The target is a phosphotyrosine protein phosphatase I domain-containing protein from the PVC group: MLNEETEKWRVLFVCGRNQWRSPTGEKLYENDQRMLVRSAGLRASSRRKLAAADIEWADVIFVMEAEQMKRIREGYRDLLGGIQLVNLEIPDEYQYMDPELIELLRAGVESWWEE

The starting binder is an antibody Fv: VH: QVQLQESGPGLVKPSQTLSLTCSFSGFSLTIPSVIVGWIRQPSGKGLEWLAHINSTDLKRYNPSLKSRLTISKDTSKNQVSLKITSVTAADTAVYFCAHLDFEESDEDYWGQGTLVTVSS VL: DIQMTQSTSSLSASVGDRVTITCRASQSIIGSVNWYQQKPGKAVKLLIYYANDLYSGVPSRFSGSGSGTDYTLTISSLQQEDFATYFCQQPVVLPLTFGQGTKLEIK

In silico complex, binder last:
Amino acid sequence: MLNEETEKWRVLFVCGRNQWRSPTGEKLYENDQRMLVRSAGLRASSRRKLAAADIEWADVIFVMEAEQMKRIREGYRDLLGGIQLVNLEIPDEYQYMDPELIELLRAGVESWWEE
Amino acid sequence: QVQLQESGPGLVKPSQTLSLTCSFSGFSLTIPSVIVGWIRQPSGKGLEWLAHINSTDLKRYNPSLKSRLTISKDTSKNQVSLKITSVTAADTAVYFCAHLDFEESDEDYWGQGTLVTVSS
Amino acid sequence: DIQMTQSTSSLSASVGDRVTITCRASQSIIGSVNWYQQKPGKAVKLLIYYANDLYSGVPSRFSGSGSGTDYTLTISSLQQEDFATYFCQQPVVLPLTFGQGTKLEIK
Repeated sequence: MLNEETEKWRVLFVCGRNQWRSPTGEKLYENDQRMLVRSAGLRASSRRKLAAADIEWADVIFVMEAEQMKRIREGYRDLLGGIQLVNLEIPDEYQYMDPELIELLRAGVESWWEE
Repeated sequence: QVQLQESGPGLVKPSQTLSLTCSFSGFSLTIPSVIVGWIRQPSGKGLEWLAHINSTDLKRYNPSLKSRLTISKDTSKNQVSLKITSVTAADTAVYFCAHLDFEESDEDYWGQGTLVTVSS
Repeated sequence: DIQMTQSTSSLSASVGDRVTITCRASQSIIGSVNWYQQKPGKAVKLLIYYANDLYSGVPSRFSGSGSGTDYTLTISSLQQEDFATYFCQQPVVLPLTFGQGTKLEIK
């Protein structure tokens, strides 16, 4: 049982600068009954910078690239116990709400959900 | 130090193909978040994005000109090229190439531009 | 397409003045506006990204603000080298689009 008090997974989307890929994930699932969603970026220049509080909040973290996963593991090692960290393998080629980006995000998140 | 330099024909006759080359240094097209694009500006007018290309040969075109545009790259020479077919006087502009910002890259650098005049 | 509108095409100002340039997007660009400076014969330069973040090497007298559809660029104390044309630009949706520009001229 993941979260008996809310019935919802706390889902964090992370990309480089929180400009396109991770905010699209957040927007796509913002009204999903299964999830509470946030998004953040790893780079100092991010629109919304990832903070330790986001890691502590999350049940699952979706990253877009392997380097992002590596940076989270290195920067937040002590906070990651019990958290799933999933690489969606979505390259930095899409702007906000691009239809192809939406398809990739849905495919990755729904595949994870069914496991 | 990042530098971009446009080269073009200066003068092109109507109905011909306009060919432009961007030569750059200080970066290379080695990761997808690095993009090089073309923007033009007719005299006394605004900027118009034309196309851009990344390291995996992903190409994006302005829909209003898509049928006339071809963007390509030569990674080993650090060059990006643009062709515009069937030019008219409306294609007279200063043409810029630029390393544009993307999500995993926060660099933005433009060339100085090259004037292309379409005249008979 | 997202249209970017700068309602003022030209402004006159003096060195030392505080100048504000506005830009409106036809739909929300989620705080992602870029501001560019253009001088004749020179490379276009990024000043501000994400509406309010200063690009590397840009003087602190430049600042930006806004959200949703309404954005501003402010120069707190105008310098001689700041007389130029200023463009807003949205990077969110293709095609990438620019405002028509606001030319800042010496009064």

The site is mostly loops. Target residues Cys15 to Arg21, together with Arg43 and Arg47, offer backbone amides and positive charge, while Asp92 to Glu100 mix acidic side chains with Tyr94, Gln95 and Tyr96. Binder residues are always marked heavy or light, and unmarked residues belong to the target. Numbering is sequential along each chain and follows no antibody scheme.

Nothing here is measured in a lab: a prediction model computes every structure and judges every effect. Each mutant is compared with the parent sequence, meaning the best design so far.

The first mutant is heavy P32E + heavy E104R + light Y50Q. Heavy Pro32 only grazes Asp92 and Glu93. Heavy Glu104 forms a salt bridge with Arg21 and hydrogen bonds to Gln68 and the Gly16 backbone, and light Tyr50 hydrogen bonds to Arg17 and Gln19. The combination is computed to be strongly unfavorable, and no reliable pose emerges. Putting a positive charge beside Arg21 is a plausible cause, though the three swaps cannot be separated.

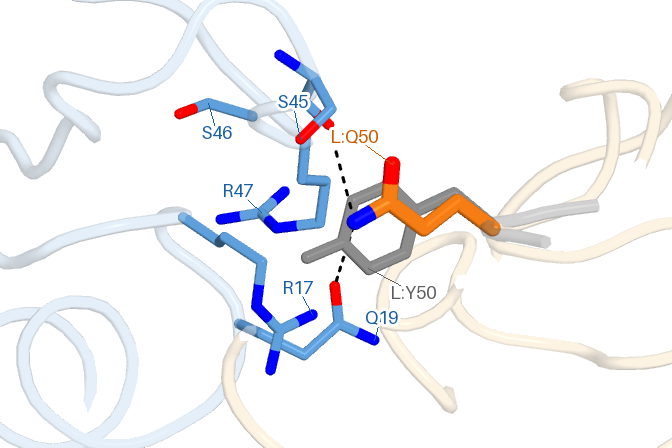
Light Y50Q beside target Arg17, Gln19 and Ser45 to Arg47, with the old side chain gray, the new one orange and target residues blue. Throughout, dashed lines are the polar contacts of just the one model drawn; the text follows the consensus of the predictions, so the two can differ.

Heavy D106P changes a CDR-H3 aspartate that rests against Arg17, pairs with Arg43 and hydrogen bonds to Ser45. By the model, this mutant is less likely to bind, and its placement is uncertain. Proline removes the charge, but it also restricts the backbone and lacks an amide hydrogen, so a distorted loop may be responsible.

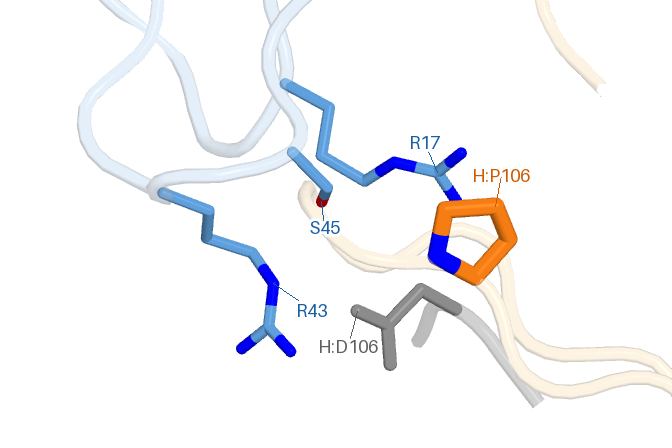
Heavy D106P laid onto the parent's pose, with target Arg17, Arg43 and Ser45.

Heavy E103W replaces a CDR-H3 glutamate that lies against Cys15, accepts hydrogen bonds from the backbone of Gln19, Trp20 and Arg21, and forms a salt bridge with Arg21. The model finds binding far less likely and cannot settle on a pose. Consecutive backbone amides backed by an arginine make a classic nest for an anion, which a bulky, neutral indole probably cannot satisfy.

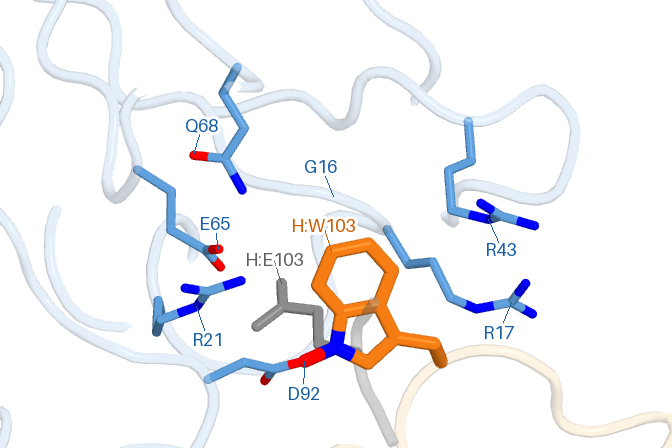
Heavy E103W among target residues including Gly16, Arg17, Arg21 and Asp92.

Next comes heavy L58A + heavy F102Y + light Y50E. Heavy Leu58 leans on Glu93, heavy Phe102 lies against Trp20 and Asp92 to Gln95, and light Tyr50 touches Arg17, Gln19, Ser46 and Arg47. Together the swaps are computed to be highly unfavorable. With no dependable structure to inspect, crowding by the added hydroxyl and lost packing at the other two positions all remain possible causes.

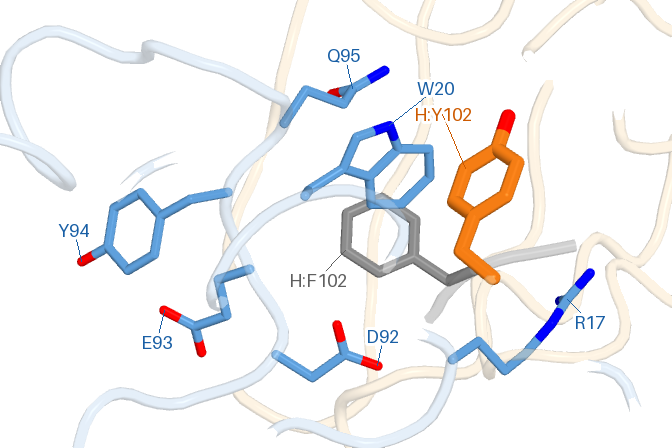
Heavy F102Y laid onto the parent's pose, with target Arg17, Trp20 and Asp92 to Gln95.

Heavy S105Q + light P91M + light L94T alters both CDR3 loops. Heavy Ser105 hydrogen bonds to Arg17 through its backbone, light Pro91 contacts Trp20 and Gln95, and light Leu94 sits against Gln95. This mutant is much less likely to bind, by the model, which cannot place it with confidence. Exchanging a rigid proline for a long methionine might reshape CDR-L3, but that swap is not tested alone.

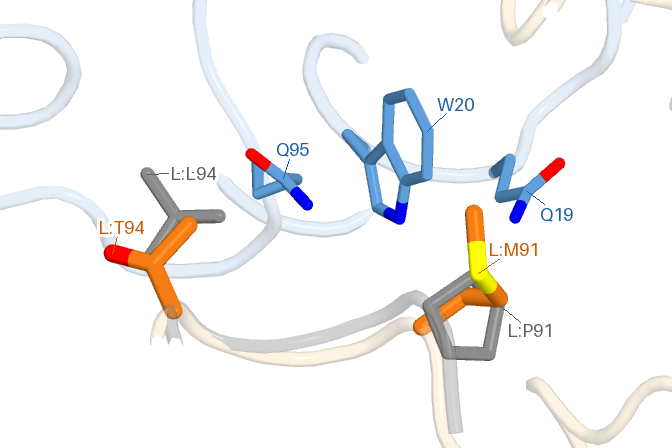
Light P91M + light L94T laid onto the parent's pose, with target Gln19, Trp20 and Gln95.

Heavy E103I returns to the glutamate held by Arg21 and the neighboring backbone amides. The swap is computed to be strongly unfavorable, leaving no trustworthy pose. Isoleucine is much smaller than tryptophan yet fares similarly, which suggests that the shared problem is the missing carboxylate.

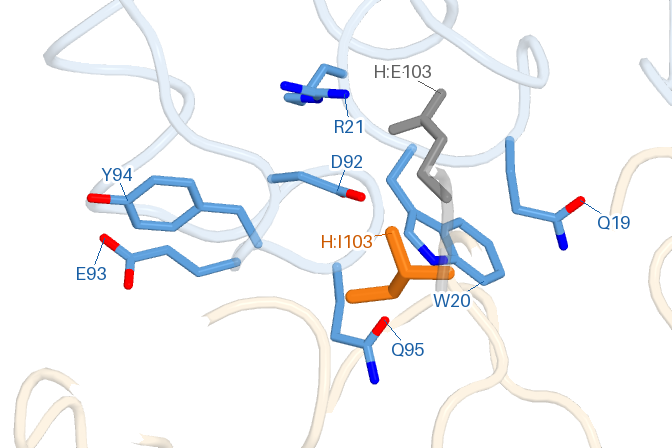
Heavy E103I with target Gln19 to Arg21 and Asp92 to Gln95.

Heavy F102T removes the CDR-H3 ring that spans Trp20 and Asp92 to Gln95. By the model, binding becomes far more likely, and this mutant is the new parent sequence. Heavy Thr102 keeps the Trp20 contact and a backbone hydrogen bond to Arg17, and adds a hydrogen bond to Asp92. Elsewhere, heavy Arg60 gains a salt bridge with Asp98 and heavy Glu103 settles against Arg21, while heavy Asp106 loses its bridge to Arg43. A small polar side chain probably suits the space beside Asp92 better than a large ring, even though it touches less of the target.

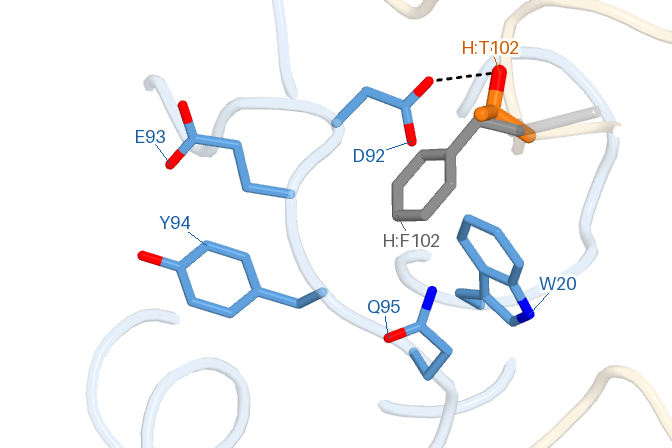
Heavy F102T with target Trp20 and Asp92 to Gln95.

Light L94F enlarges the CDR-L3 leucine that rests on Gln95. The change is computed to be unfavorable. Phenylalanine still touches Gln95, but neighboring light Val93 loses contact with Tyr96. The ring may nudge the loop out of position without finding a new partner.

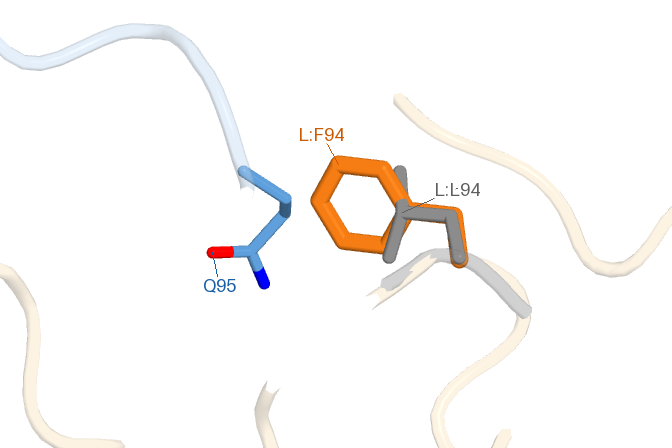
Light L94F beside target Gln95.

In heavy T102Q + heavy E103L + light L94Q, the residues replaced are the threonine bonded to Asp92, the glutamate paired with Arg21 and the leucine on Gln95. The model rates this mutant far less likely to bind and gives no reliable complex. Losing heavy Glu103 could be enough, judging from the single swaps there, although the other two may contribute.

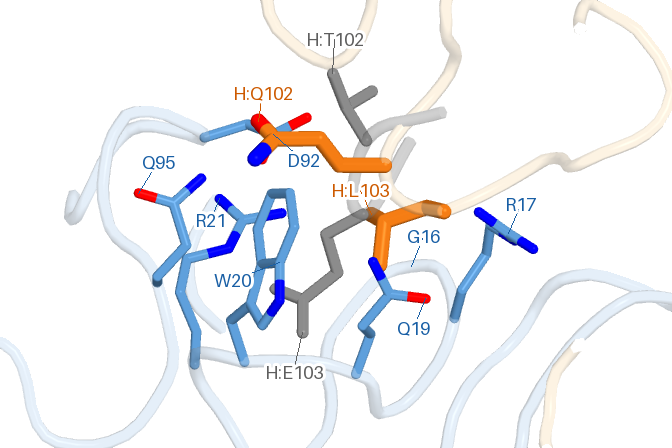
Heavy T102Q + heavy E103L laid onto the parent's pose, with target residues including Arg17, Trp20, Arg21 and Asp92.

Now consider heavy R60L + light Y50R + light D53S. Heavy Arg60 in CDR-H2 forms salt bridges with Asp98 and Glu100. In CDR-L2, light Tyr50 lies against Arg17, Gln19 and Ser45 to Arg47, whereas light Asp53 has no steady partner on the target. The computed effect is strongly unfavorable, and the pose is unresolved. Electrostatics may explain it, since the mutant withdraws a positive charge from an acidic patch and adds one near target arginines.

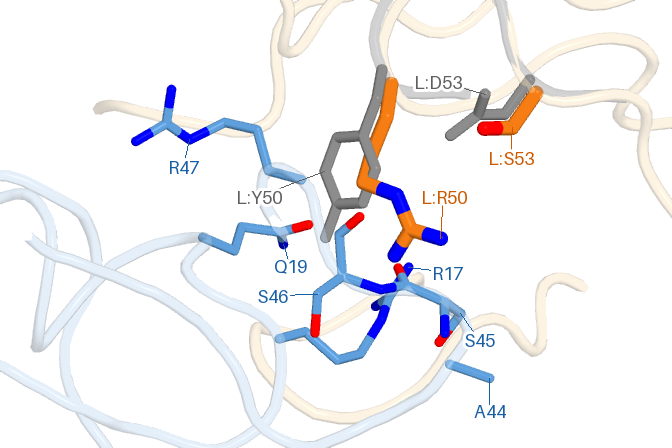
Light Y50R + light D53S laid onto the parent's pose, with target Arg17, Gln19 and Ala44 to Arg47.

Heavy T102K + heavy D106Y + light L94S changes the threonine touching Trp20 and Asp92, the aspartate now touching Arg17 and Ser45, and the leucine on Gln95. Binding is much less likely, by the model, and no new contacts can be assigned with confidence. Lysine might pair with Asp92 in principle, but it may be too long for the space threonine fills. Either accompanying swap could also be at fault.

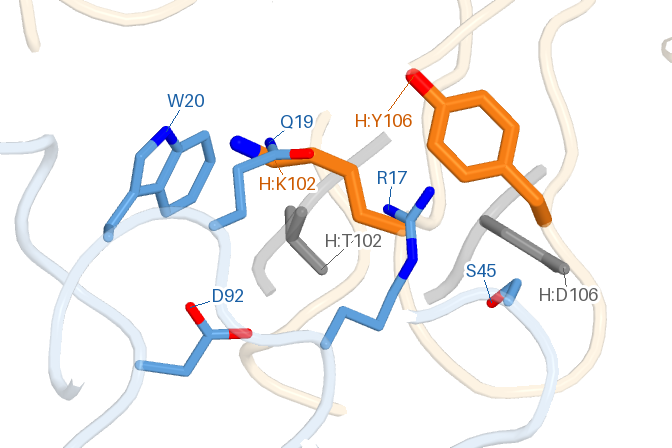
Heavy T102K + heavy D106Y laid onto the parent's pose, with target Arg17, Gln19, Trp20, Ser45 and Asp92.

Heavy N54S shortens a CDR-H2 asparagine that only brushes Glu93. It is computed to be favorable and joins the parent sequence. Heavy Ser54 sits against Glu93 and hydrogen bonds to it, and heavy Ile35 now reaches Glu93 too. In CDR-H3, the salt bridge to Arg43 passes from heavy Glu104 to heavy Asp106, and heavy Glu103 loses some packing. The compact hydroxyl donor likely lets the heavy chain fit more closely around the Glu93 carboxylate.

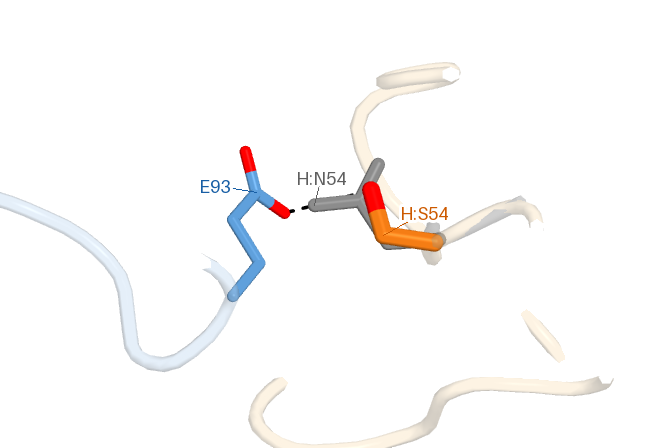
Heavy N54S beside target Glu93, with the earlier binder laid onto the new pose.

The next mutant is heavy D101L + light I30M + light V92L. In this parent, heavy Asp101 only skims Arg17 and Trp20. Light Ile30 in CDR-L1 touches Arg47 and Tyr96, and light Val92 in CDR-L3 rests on Tyr96 and shares a backbone hydrogen bond with it. The mutant is more likely to bind, by the model, so all three swaps are carried forward. Heavy Leu101 just grazes Trp20, and the two light positions keep their partners, although light Met30 lacks the earlier backbone bond to Arg47. Heavy Glu103 regains contact with Arg17, and light Ser32 gains a hydrogen bond to Gln19. The benefit may be indirect, and no single swap can be credited.

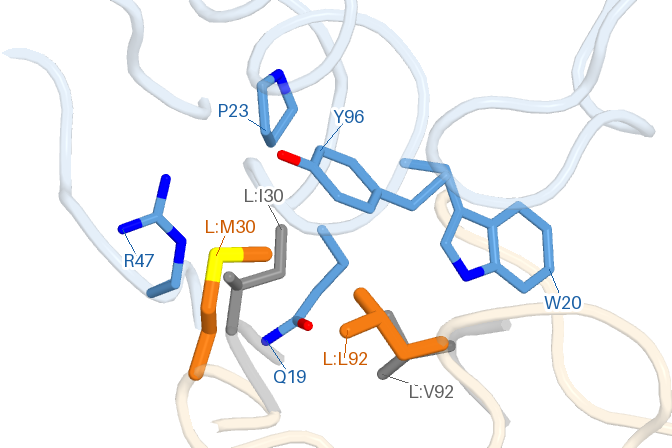
Light I30M + light V92L with target Gln19, Trp20, Pro23, Arg47 and Tyr96.

Light Y49N replaces a framework tyrosine in glancing contact with Arg17. The swap is computed to be about neutral, and the parent sequence stays. Asparagine touches Arg17 just as lightly, so despite some shifted contacts elsewhere, this position seems to contribute little.

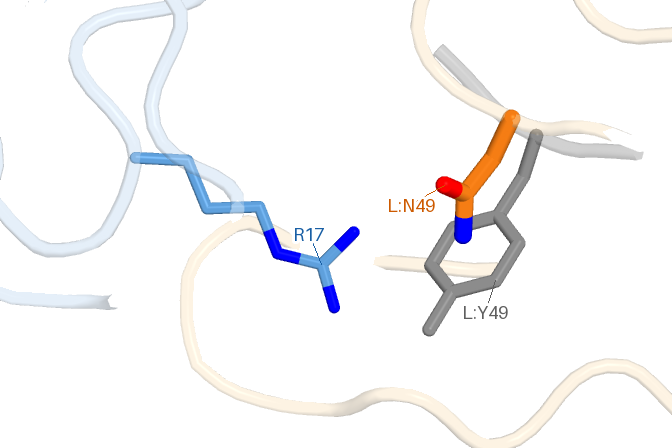
Light Y49N beside target Arg17.

Heavy D106K + light Y50M + light L92N acts on three loops. Heavy Asp106 now forms salt bridges with Arg17 and Arg43, light Tyr50 lies against Arg17 and Gln19, and light Leu92 rests on Tyr96. By the model, this mutant is about as likely to bind as the parent sequence, which is retained. Heavy Lys106 hardly reaches Arg17, light Met50 contacts Gln19 and Arg47, and light Asn92 keeps only the backbone bond to Tyr96. Heavy Glu104 picks up a salt bridge with Arg43, which may offset the charge reversal. This tolerance fits the idea that heavy D106P disturbs the backbone, though the two mutants have different parents.

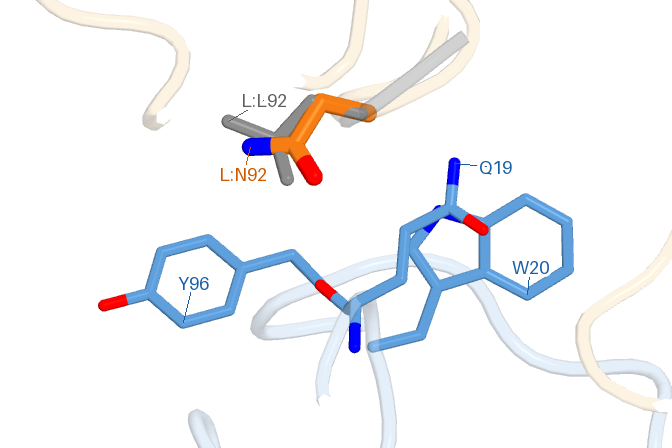
Light L92N with target Gln19, Trp20 and Tyr96.

The best design overall carries heavy N54S + heavy D101L + heavy F102T + light I30M + light V92L. Its interface is predicted with confidence, and by the model it is far more likely to bind than the starting Fv.

Its sequence is: VH: QVQLQESGPGLVKPSQTLSLTCSFSGFSLTIPSVIVGWIRQPSGKGLEWLAHISSTDLKRYNPSLKSRLTISKDTSKNQVSLKITSVTAADTAVYFCAHLLTEESDEDYWGQGTLVTVSS VL: DIQMTQSTSSLSASVGDRVTITCRASQSIMGSVNWYQQKPGKAVKLLIYYANDLYSGVPSRFSGSGSGTDYTLTISSLQQEDFATYFCQQPLVLPLTFGQGTKLEIK

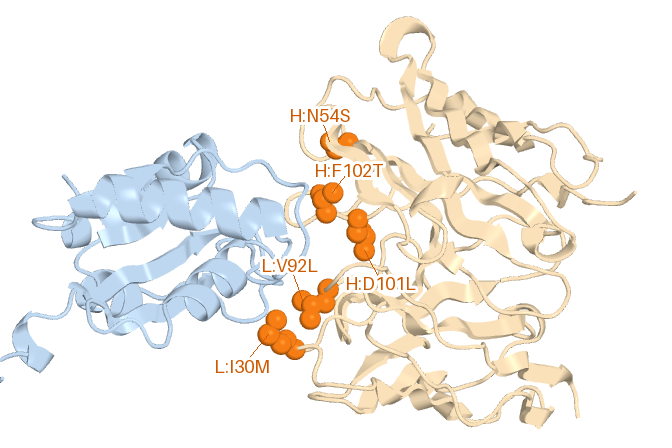
The whole final complex, with the target pale blue, the binder pale orange and side chains that differ from the start as orange spheres.

Against this target, the predictions favor an acidic CDR-H3 tip. The clearest requirement is glutamate at heavy 103, facing Arg21 and the backbone of Gln19 to Arg21. Heavy Glu104 also engages Arg21, and heavy Arg60 complements Asp98 and Glu100. Both look worth keeping, although each is changed only alongside other swaps. Beside Asp92 and Glu93, the model prefers small hydroxyl side chains: threonine at heavy 102 and serine at heavy 54.

In the favored light chain, hydrophobic residues at 30, 92 and 93 meet Tyr96, and leucine at 94 meets Gln95. The backbone bond from light 92 to Tyr96 persists with every side chain tried. Light 49 accepts asparagine, while heavy 106 and light 50 show some latitude in one combination. The predictions argue against hydrophobic replacements at heavy 103, a bulky ring at heavy 102, proline at heavy 106 and phenylalanine at light 94, and, less certainly, against positive charge at heavy 104 or light 50.